Side-chain replacements in a minibinder against a DUF1476 family protein

The site on this DUF1476 family protein from Acetobacteraceae poses a problem of mixed chemistry. It is mostly helical, and it sets charged and polar side chains beside aliphatic ones and a tyrosine ring. A binder, here a 66-residue minibinder, has to bury the nonpolar surface without stranding the polar groups. All structures and effects on binding below are computed judgments of a modelled interface, and none is measured.

Target sequence: MTQIQTALAADITLHSLEQATAESPRARRNLLIGLWAGRRLGLPEAELPRYALDVMWVDHAEPGDADVIHKLAADFDAAGCCVGDEALRSELTVAQRRAYAETVLHLL

Starting binder sequence: SEDDEEYERLKRIFRAFMRENFGESEEIRRRVEKIYRMLYEPSPDDREALEEIKKELRELAEMIMR

Predicted complex (target, then binder):
């Protein structure tokens, strides 16, 4: 079990995540917000794909965005970043709009 | 028919787009209204209409991404 999970984690790249989310606006939104948040947290570029995947994993596909917002808020708080709920929800709205537009362009 | 299936596919894409992006500006509103008319009103040439709808959807999505 752990050897397979470790191998899969080592193969996570931005390219693979962009391909995996190309047809799912919700998954793509979570990718976009995860990349934004990881950069705001100061993570190295090499770590961003893993962080975005972690954001995608907390989303339980239910209506609302509570799980994603709670993870981001907790991570910002732990890092001492001054990012409040209003800023998080604003960025999530931006990511949602962009994700749907990008998905439209892919599906056309 | 193939044209009927393509209209239904583009309607689904359009409805999903509208749920998330409608009402951001007057220009977006005008483009959305144009696409709605092309999707839901009869056309004498369905193939020409379908190509124009795709073009309009592409332009709208690209405008949102800027």
């Amino acid at each position: 079990m752990t050897q397979i999970q470790t191998a899969l984690a080592a193969d996570i790249t931005l390219h693979s995540l962009e391909q995996a989310t190309a047809e799912s606006p919700r998954a793509r939104r979570n990718l976009l917000i995860g990349l934004w948040a990881g950069r705001r947290l100061g993570l190295p570029e090499a770590e961003l794909p893993r962080y975005a995947l972690d954001v995608m994993w907390v989303d339980h596909a239910e209506p609302g965005d509570a799980d994603v917002i709670h993870k981001l808020a907790a991570d910002f708080d732990a890092a001492g970043c001054c990012v409040g709920d209003e800023a998080l929800r604003s960025e999530l709205t931006v990511a949602q709009r962009r994700a749907y537009a990008e998905t439209v362009l892919h599906l056309l | 028919s193939e044209d009927d299936e393509e209209y239904e596919r583009l309607k689904r894409i359009f409805r999903a787009f509208m749920r998330e992006n409608f009402g951001e500006s007057e220009e977006i509103r005008r483009r959305v209204e144009k696409i709605y008319r092309m999707l839901y009103e009869p056309s004498p040439d369905d193939r020409e209409a379908l190509e124009e709808i795709k073009k309009e959807l592409r332009e709208l999505a690209e405008m949102i991404m800027r």

The starting design, which is the first running best, has no reliably modelled position on the target. Throughout, replaced residues belong to the binder and the residues they touch belong to the target.

Round 1 puts serine in place of Arg19 in helix 1, with proline in place of Asn21 and glycine in place of Glu24 in the following loop. The trio weakens predicted binding. The variant also lacks a reliable position, so no contacts explain the decline, and the starting design stays.

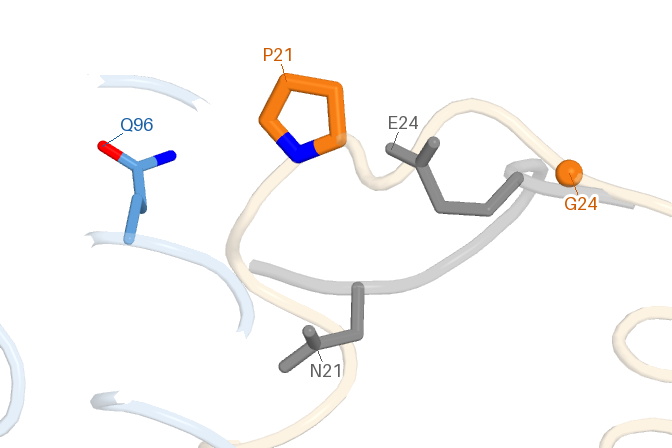
Proline in place of Asn21 and glycine in place of Glu24, with target Gln96 and the old binder laid onto the new pose; old side chains are gray, new ones orange and target residues blue. These views use one predicted model apiece and draw its polar contacts as dashes; a bond that most other predictions lack is treated as absent in the text.

Round 2 puts leucine in place of Ile64 in helix 3, which has no assignable contacts. With leucine introduced, predicted affinity rises, and this becomes the running best. The binder now adopts a defined position, with Leu64 grazing target Arg97 and Ala101. Such light contact explains little, though leucine's greater preference for helices may help.

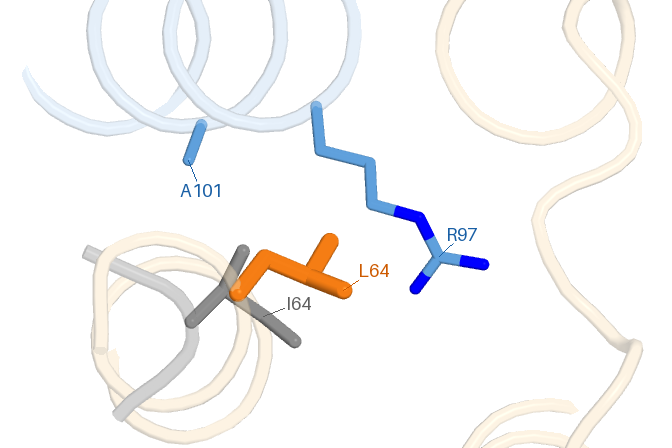
Leucine in place of Ile64, with target Arg97 and Ala101.

Round 3 combines tyrosine in place of Arg9, glutamine in place of Glu24 and histidine in place of Arg58. Arg9, in helix 1, hydrogen-bonds to the backbone of target Leu107, Glu24 forms a salt bridge with Arg97, and Arg58, in helix 3, rests on Leu105 and Leu108. Predicted binding gets much worse, and the variant is dropped. No dependable arrangement remains, plausibly because three contacts are disturbed at once.

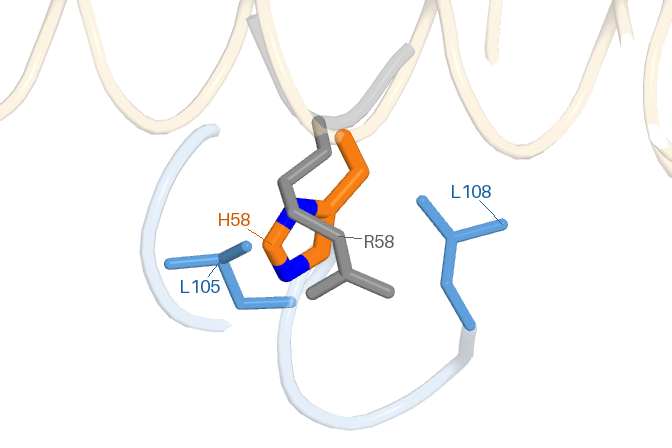
Histidine in place of Arg58, with target Leu105 and Leu108.

Round 4 tries methionine in place of Ile13, valine in place of Ala16 and isoleucine in place of Ala61. In helix 1, Ile13 lies against target Val104 and Leu107, and Ala16 skims Tyr100. In helix 3, Ala61 meets Ala101, Val104 and Leu105. The variant is predicted to be a far worse binder than the running best and is discarded. Its placement is uncertain. Crowding at position 61 is one possible cause.

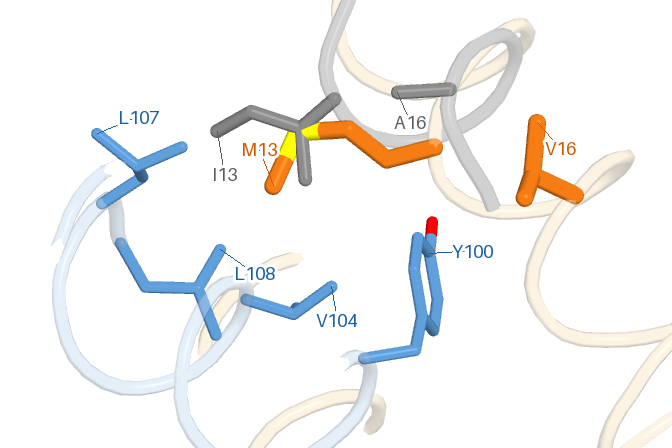
Methionine in place of Ile13 and valine in place of Ala16, with target Tyr100, Val104, Leu107 and Leu108.

Round 5 puts isoleucine in place of Ala16, the residue that only skims target Tyr100. According to the structural model, this increases binding, and it is carried forward. Ile16 sits firmly against Tyr100, probably covering ring surface that a methyl group leaves open. Binder Ile13 also gains Leu108, while Ala61 loses Val104.

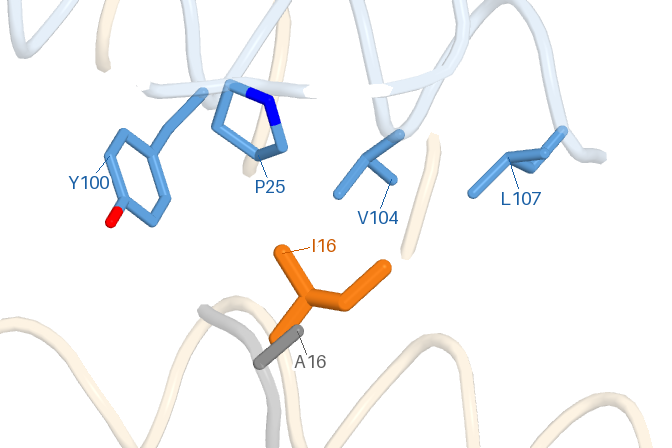
Isoleucine in place of Ala16, with target Pro25, Tyr100, Val104 and Leu107.

Round 6 puts threonine in place of Leu57, a helix 3 residue lying against target Leu108. The replacement leaves predicted binding about as it is, so leucine stays. Thr57 keeps the contact, which suggests that a smaller, partly polar side chain suffices here.

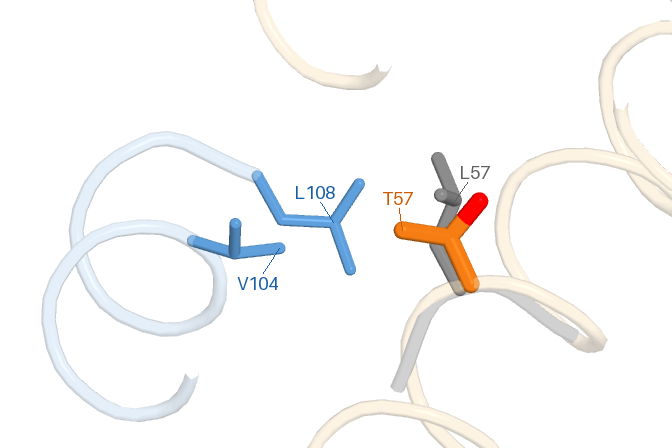
Threonine in place of Leu57, with target Val104 and Leu108.

Round 7 places glutamate in place of Phe22, and tryptophan in place of both Ala61 and Met65. Phe22, in the loop, covers target Arg97 and Tyr100 and has a backbone hydrogen bond with Arg97. Ala61 meets Ala101 and Leu105, and Met65, in helix 3, spans Arg98, Ala101, Glu102 and Leu105. With these introduced, predicted affinity falls sharply, and none is kept. The model cannot place the variant reliably. Two indole rings may be too bulky where the helices meet.

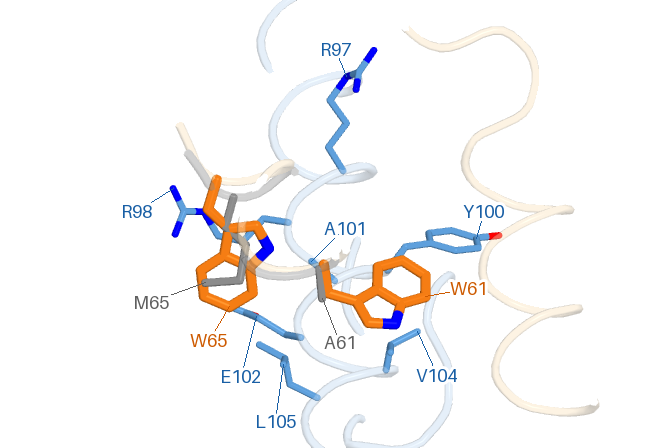
Tryptophan in place of Met65 and Ala61, with the variant laid onto the earlier design's pose beside target Arg98, Ala101, Glu102, Val104 and Leu105.

Round 8 puts arginine in place of Lys54, a helix 3 residue that brushes target Leu108. Predicted binding stays roughly where it was, and the running best is unchanged. Arg54 makes the same slight contact, and binder Ala61 regains Val104. Exchanging positive side chains at the rim apparently matters little.

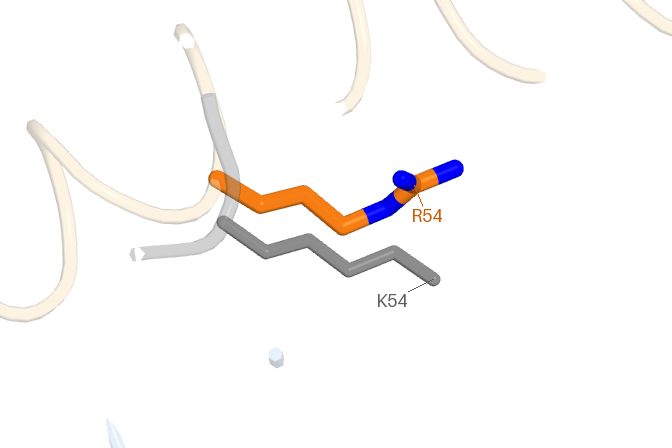
Arginine in place of Lys54, with no target residue close enough to be drawn.

Round 9 combines glutamate in place of Arg9, phenylalanine in place of Leu57 and threonine in place of Ala61. The old residues respectively bond to the target's Leu107 backbone, touch Leu108, and meet Ala101 and Leu105. This variant is a much poorer predicted binder than the running best and is set aside. No trustworthy arrangement emerges. Glutamate cannot donate arginine's hydrogen bond, and threonine may crowd position 61, but the effects are not separable.

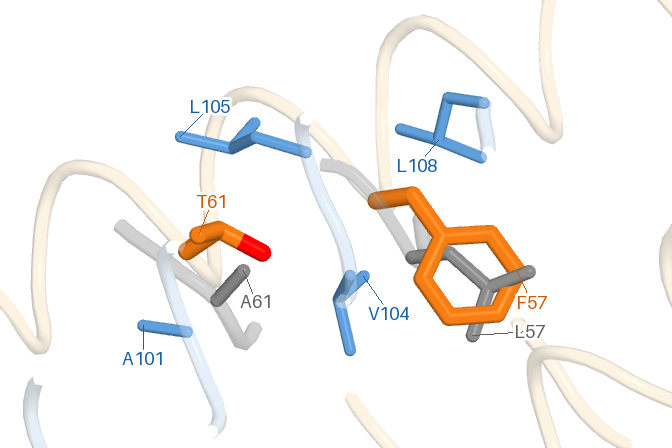
Threonine in place of Ala61 and phenylalanine in place of Leu57, with target Ala101, Val104, Leu105 and Leu108.

Round 10 puts phenylalanine in place of Ile16, which rests on target Tyr100. In the model this decreases binding, so isoleucine stays. Phe16 reaches Pro25 and Thr103 as well as Tyr100, and these broader contacts do not explain the decline.

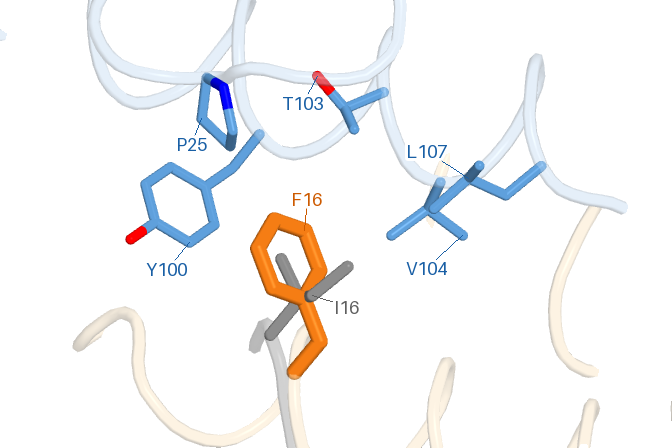
Phenylalanine in place of Ile16, with target Pro25, Tyr100, Thr103, Val104 and Leu107.

Round 11 tries leucine in place of Glu20, tryptophan in place of Phe22 and phenylalanine in place of Lys54. Glu20, in the loop, hydrogen-bonds to target Gln96 and lies against it and Tyr100. Phe22 covers Arg97 and Tyr100, and Lys54 brushes Leu108. The set greatly weakens predicted binding and is dropped. Leu20 keeps the packing without the hydrogen bond, Trp22 has no lasting contact, and binder Arg58 loses Leu105. Together these losses probably outweigh the firmer contact of Phe54 with Leu108.

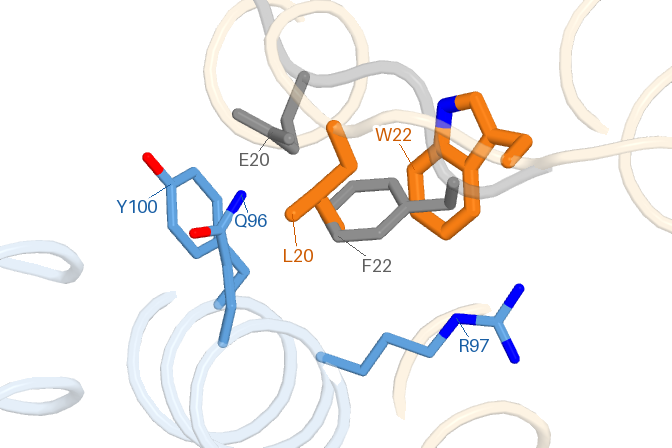
Leucine in place of Glu20 and tryptophan in place of Phe22, with target Gln96, Arg97 and Tyr100.

Round 12 combines glutamate in place of Arg9, leucine in place of Ile13 and tryptophan in place of Met65. Arg9 bonds to the target's Leu107 backbone, Ile13 meets Val104, Leu107 and Leu108, and Met65 spans Arg98, Ala101, Glu102 and Leu105. Predicted affinity falls steeply, and the running best stands. The binder's position becomes uncertain. Glu9 and Trp65 each appear in earlier large declines, which makes both suspect without isolating either.

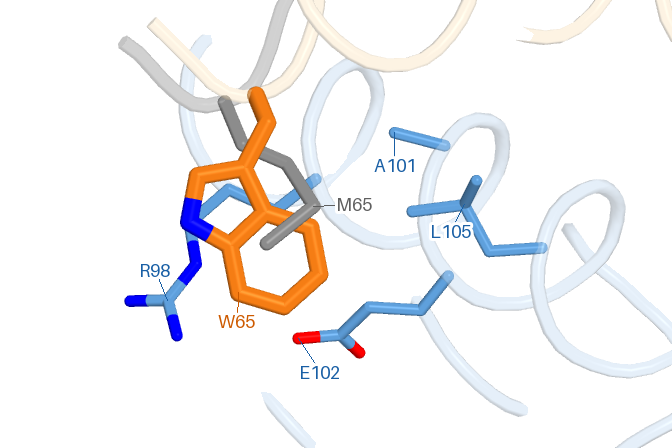
Tryptophan in place of Met65, with target Arg98, Ala101, Glu102 and Leu105.

Round 13 puts glutamate in place of Phe22, tyrosine in place of Leu57 and glutamine in place of Arg58. Phe22 covers target Arg97 and Tyr100, both helix 3 residues touch Leu108, and Arg58 also touches Leu105. Modelled binding stays about level, and the variant is not adopted. Glu22 leaves the interface and Gln58 only grazes its partners, while Tyr57 adds Val104. Binder Ile16 gains Pro25, Phe17 gains Tyr100, Glu20 trades its Gln96 bond for a backbone bond with Tyr100, and Met65 loses Glu102. Gains seem to offset losses, and the tolerance of Glu22 points toward the tryptophans in round 7.

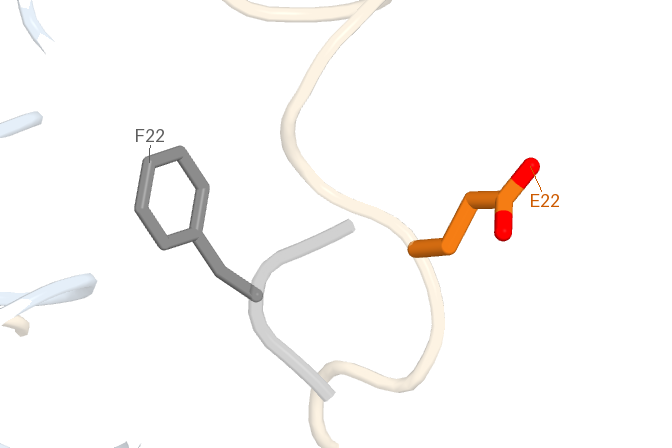
Glutamate in place of Phe22, with the old binder laid onto the new pose and no target residue close enough to be drawn.

Round 14 puts leucine alone in place of Phe22, the ring over target Arg97 and Tyr100. The variant is predicted to be about as good a binder as the running best, which stays. Leu22 keeps the backbone hydrogen bond with Arg97 but loses the packing, so the ring appears dispensable in this setting.

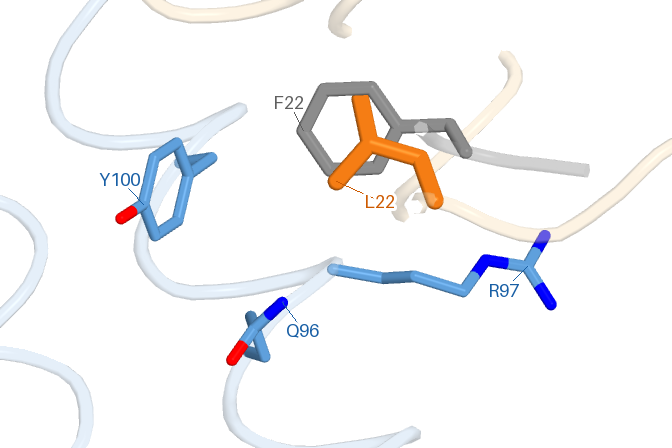
Leucine in place of Phe22, with target Gln96, Arg97 and Tyr100.

Round 15 combines phenylalanine in place of Ile16, leucine in place of Phe22 and alanine in place of Met65. Ile16 rests on target Tyr100, Phe22 on Arg97 and Tyr100, and Met65 on Arg98, Ala101, Glu102 and Leu105. According to the model, the combination increases binding, and all three are carried forward. Phe16 contacts Pro25, Tyr100, Thr103 and Val104, Leu22 grazes Arg97, and Ala65 has a backbone hydrogen bond with Arg98. Binder Phe17 gains Ala101, Glu20 gains Arg97, and Asn21 forms a backbone bond with Arg97. Since Phe16 alone is unfavorable and Leu22 alone neutral, the smaller side chains may together let the binder settle around the new ring. Ala65 is never tested alone.

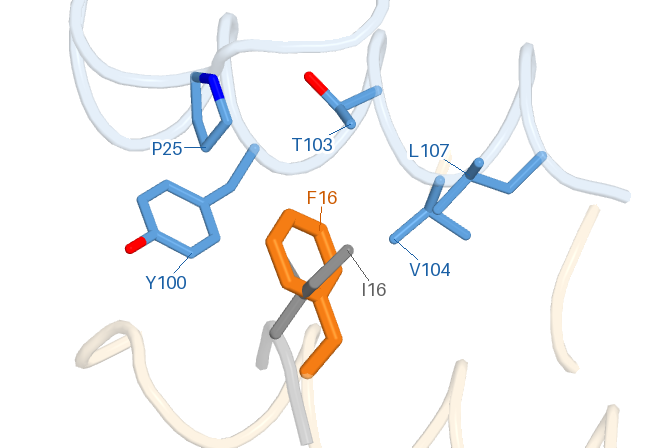
Phenylalanine in place of Ile16, with target Pro25, Tyr100, Thr103, Val104 and Leu107.

Round 16 puts tyrosine in place of Leu22, valine in place of Leu50 and arginine in place of Lys54. Leu22 grazes target Arg97, Leu50 in helix 3 has no lasting target contact, and Lys54 brushes Leu108. The set strengthens predicted binding and becomes the running best. Tyr22 lies against Arg97 and Tyr100, contacts at positions 50 and 54 are unchanged, and binder Phe17 loses Ala101. The restored aromatic packing is a plausible contributor, though it is not isolated.

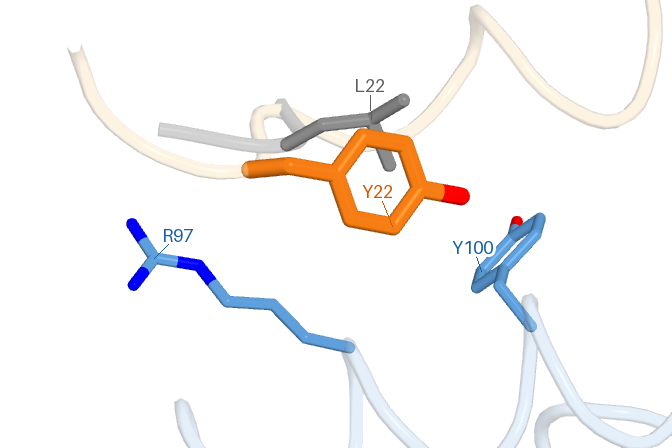
Tyrosine in place of Leu22, with target Arg97 and Tyr100.

This design is the best overall, with a confidently modelled interface and far better predicted binding than the start. Its replacements are Phe16, Tyr22, Val50, Arg54, Leu64 and Ala65.

Final binder sequence: SEDDEEYERLKRIFRFFMRENYGESEEIRRRVEKIYRMLYEPSPDDREAVEEIRKELRELAEMLAR

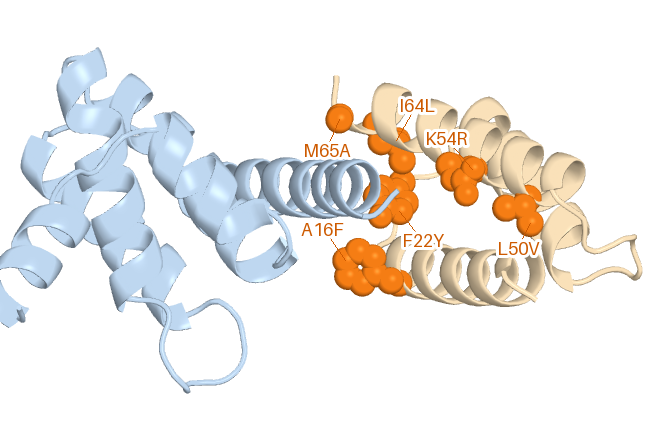
The whole final complex, with the target pale blue, the binder pale orange and side chains that differ from the start as orange spheres.

The predictions favor nonpolar cover over target Tyr100, Val104, Leu105, Leu107 and Leu108. Binder helix 1 supplies Ile13, Phe17 and a large hydrophobic residue at 16: isoleucine, or phenylalanine when positions 22 and 65 change with it. Helix 3 supplies a small Ala61 against Ala101, Val104 and Leu105, flanked by Leu57, Arg58 and Glu62, and leucine is preferred to isoleucine at 64. Binder Tyr22 covers Arg97 and Tyr100, although that position and 57 accept some variety. Hydrogen bonds border the patch, from binder Arg9 to the Leu107 backbone and from Glu20 to Gln96, with backbone bonds linking Asn21 to Arg97 and Arg66 to Arg98. The predictions argue against enlarging Ala61, placing tryptophan at 22 or 65, and giving up Arg9 or Glu20, though each of these warnings rests on variants with several replacements.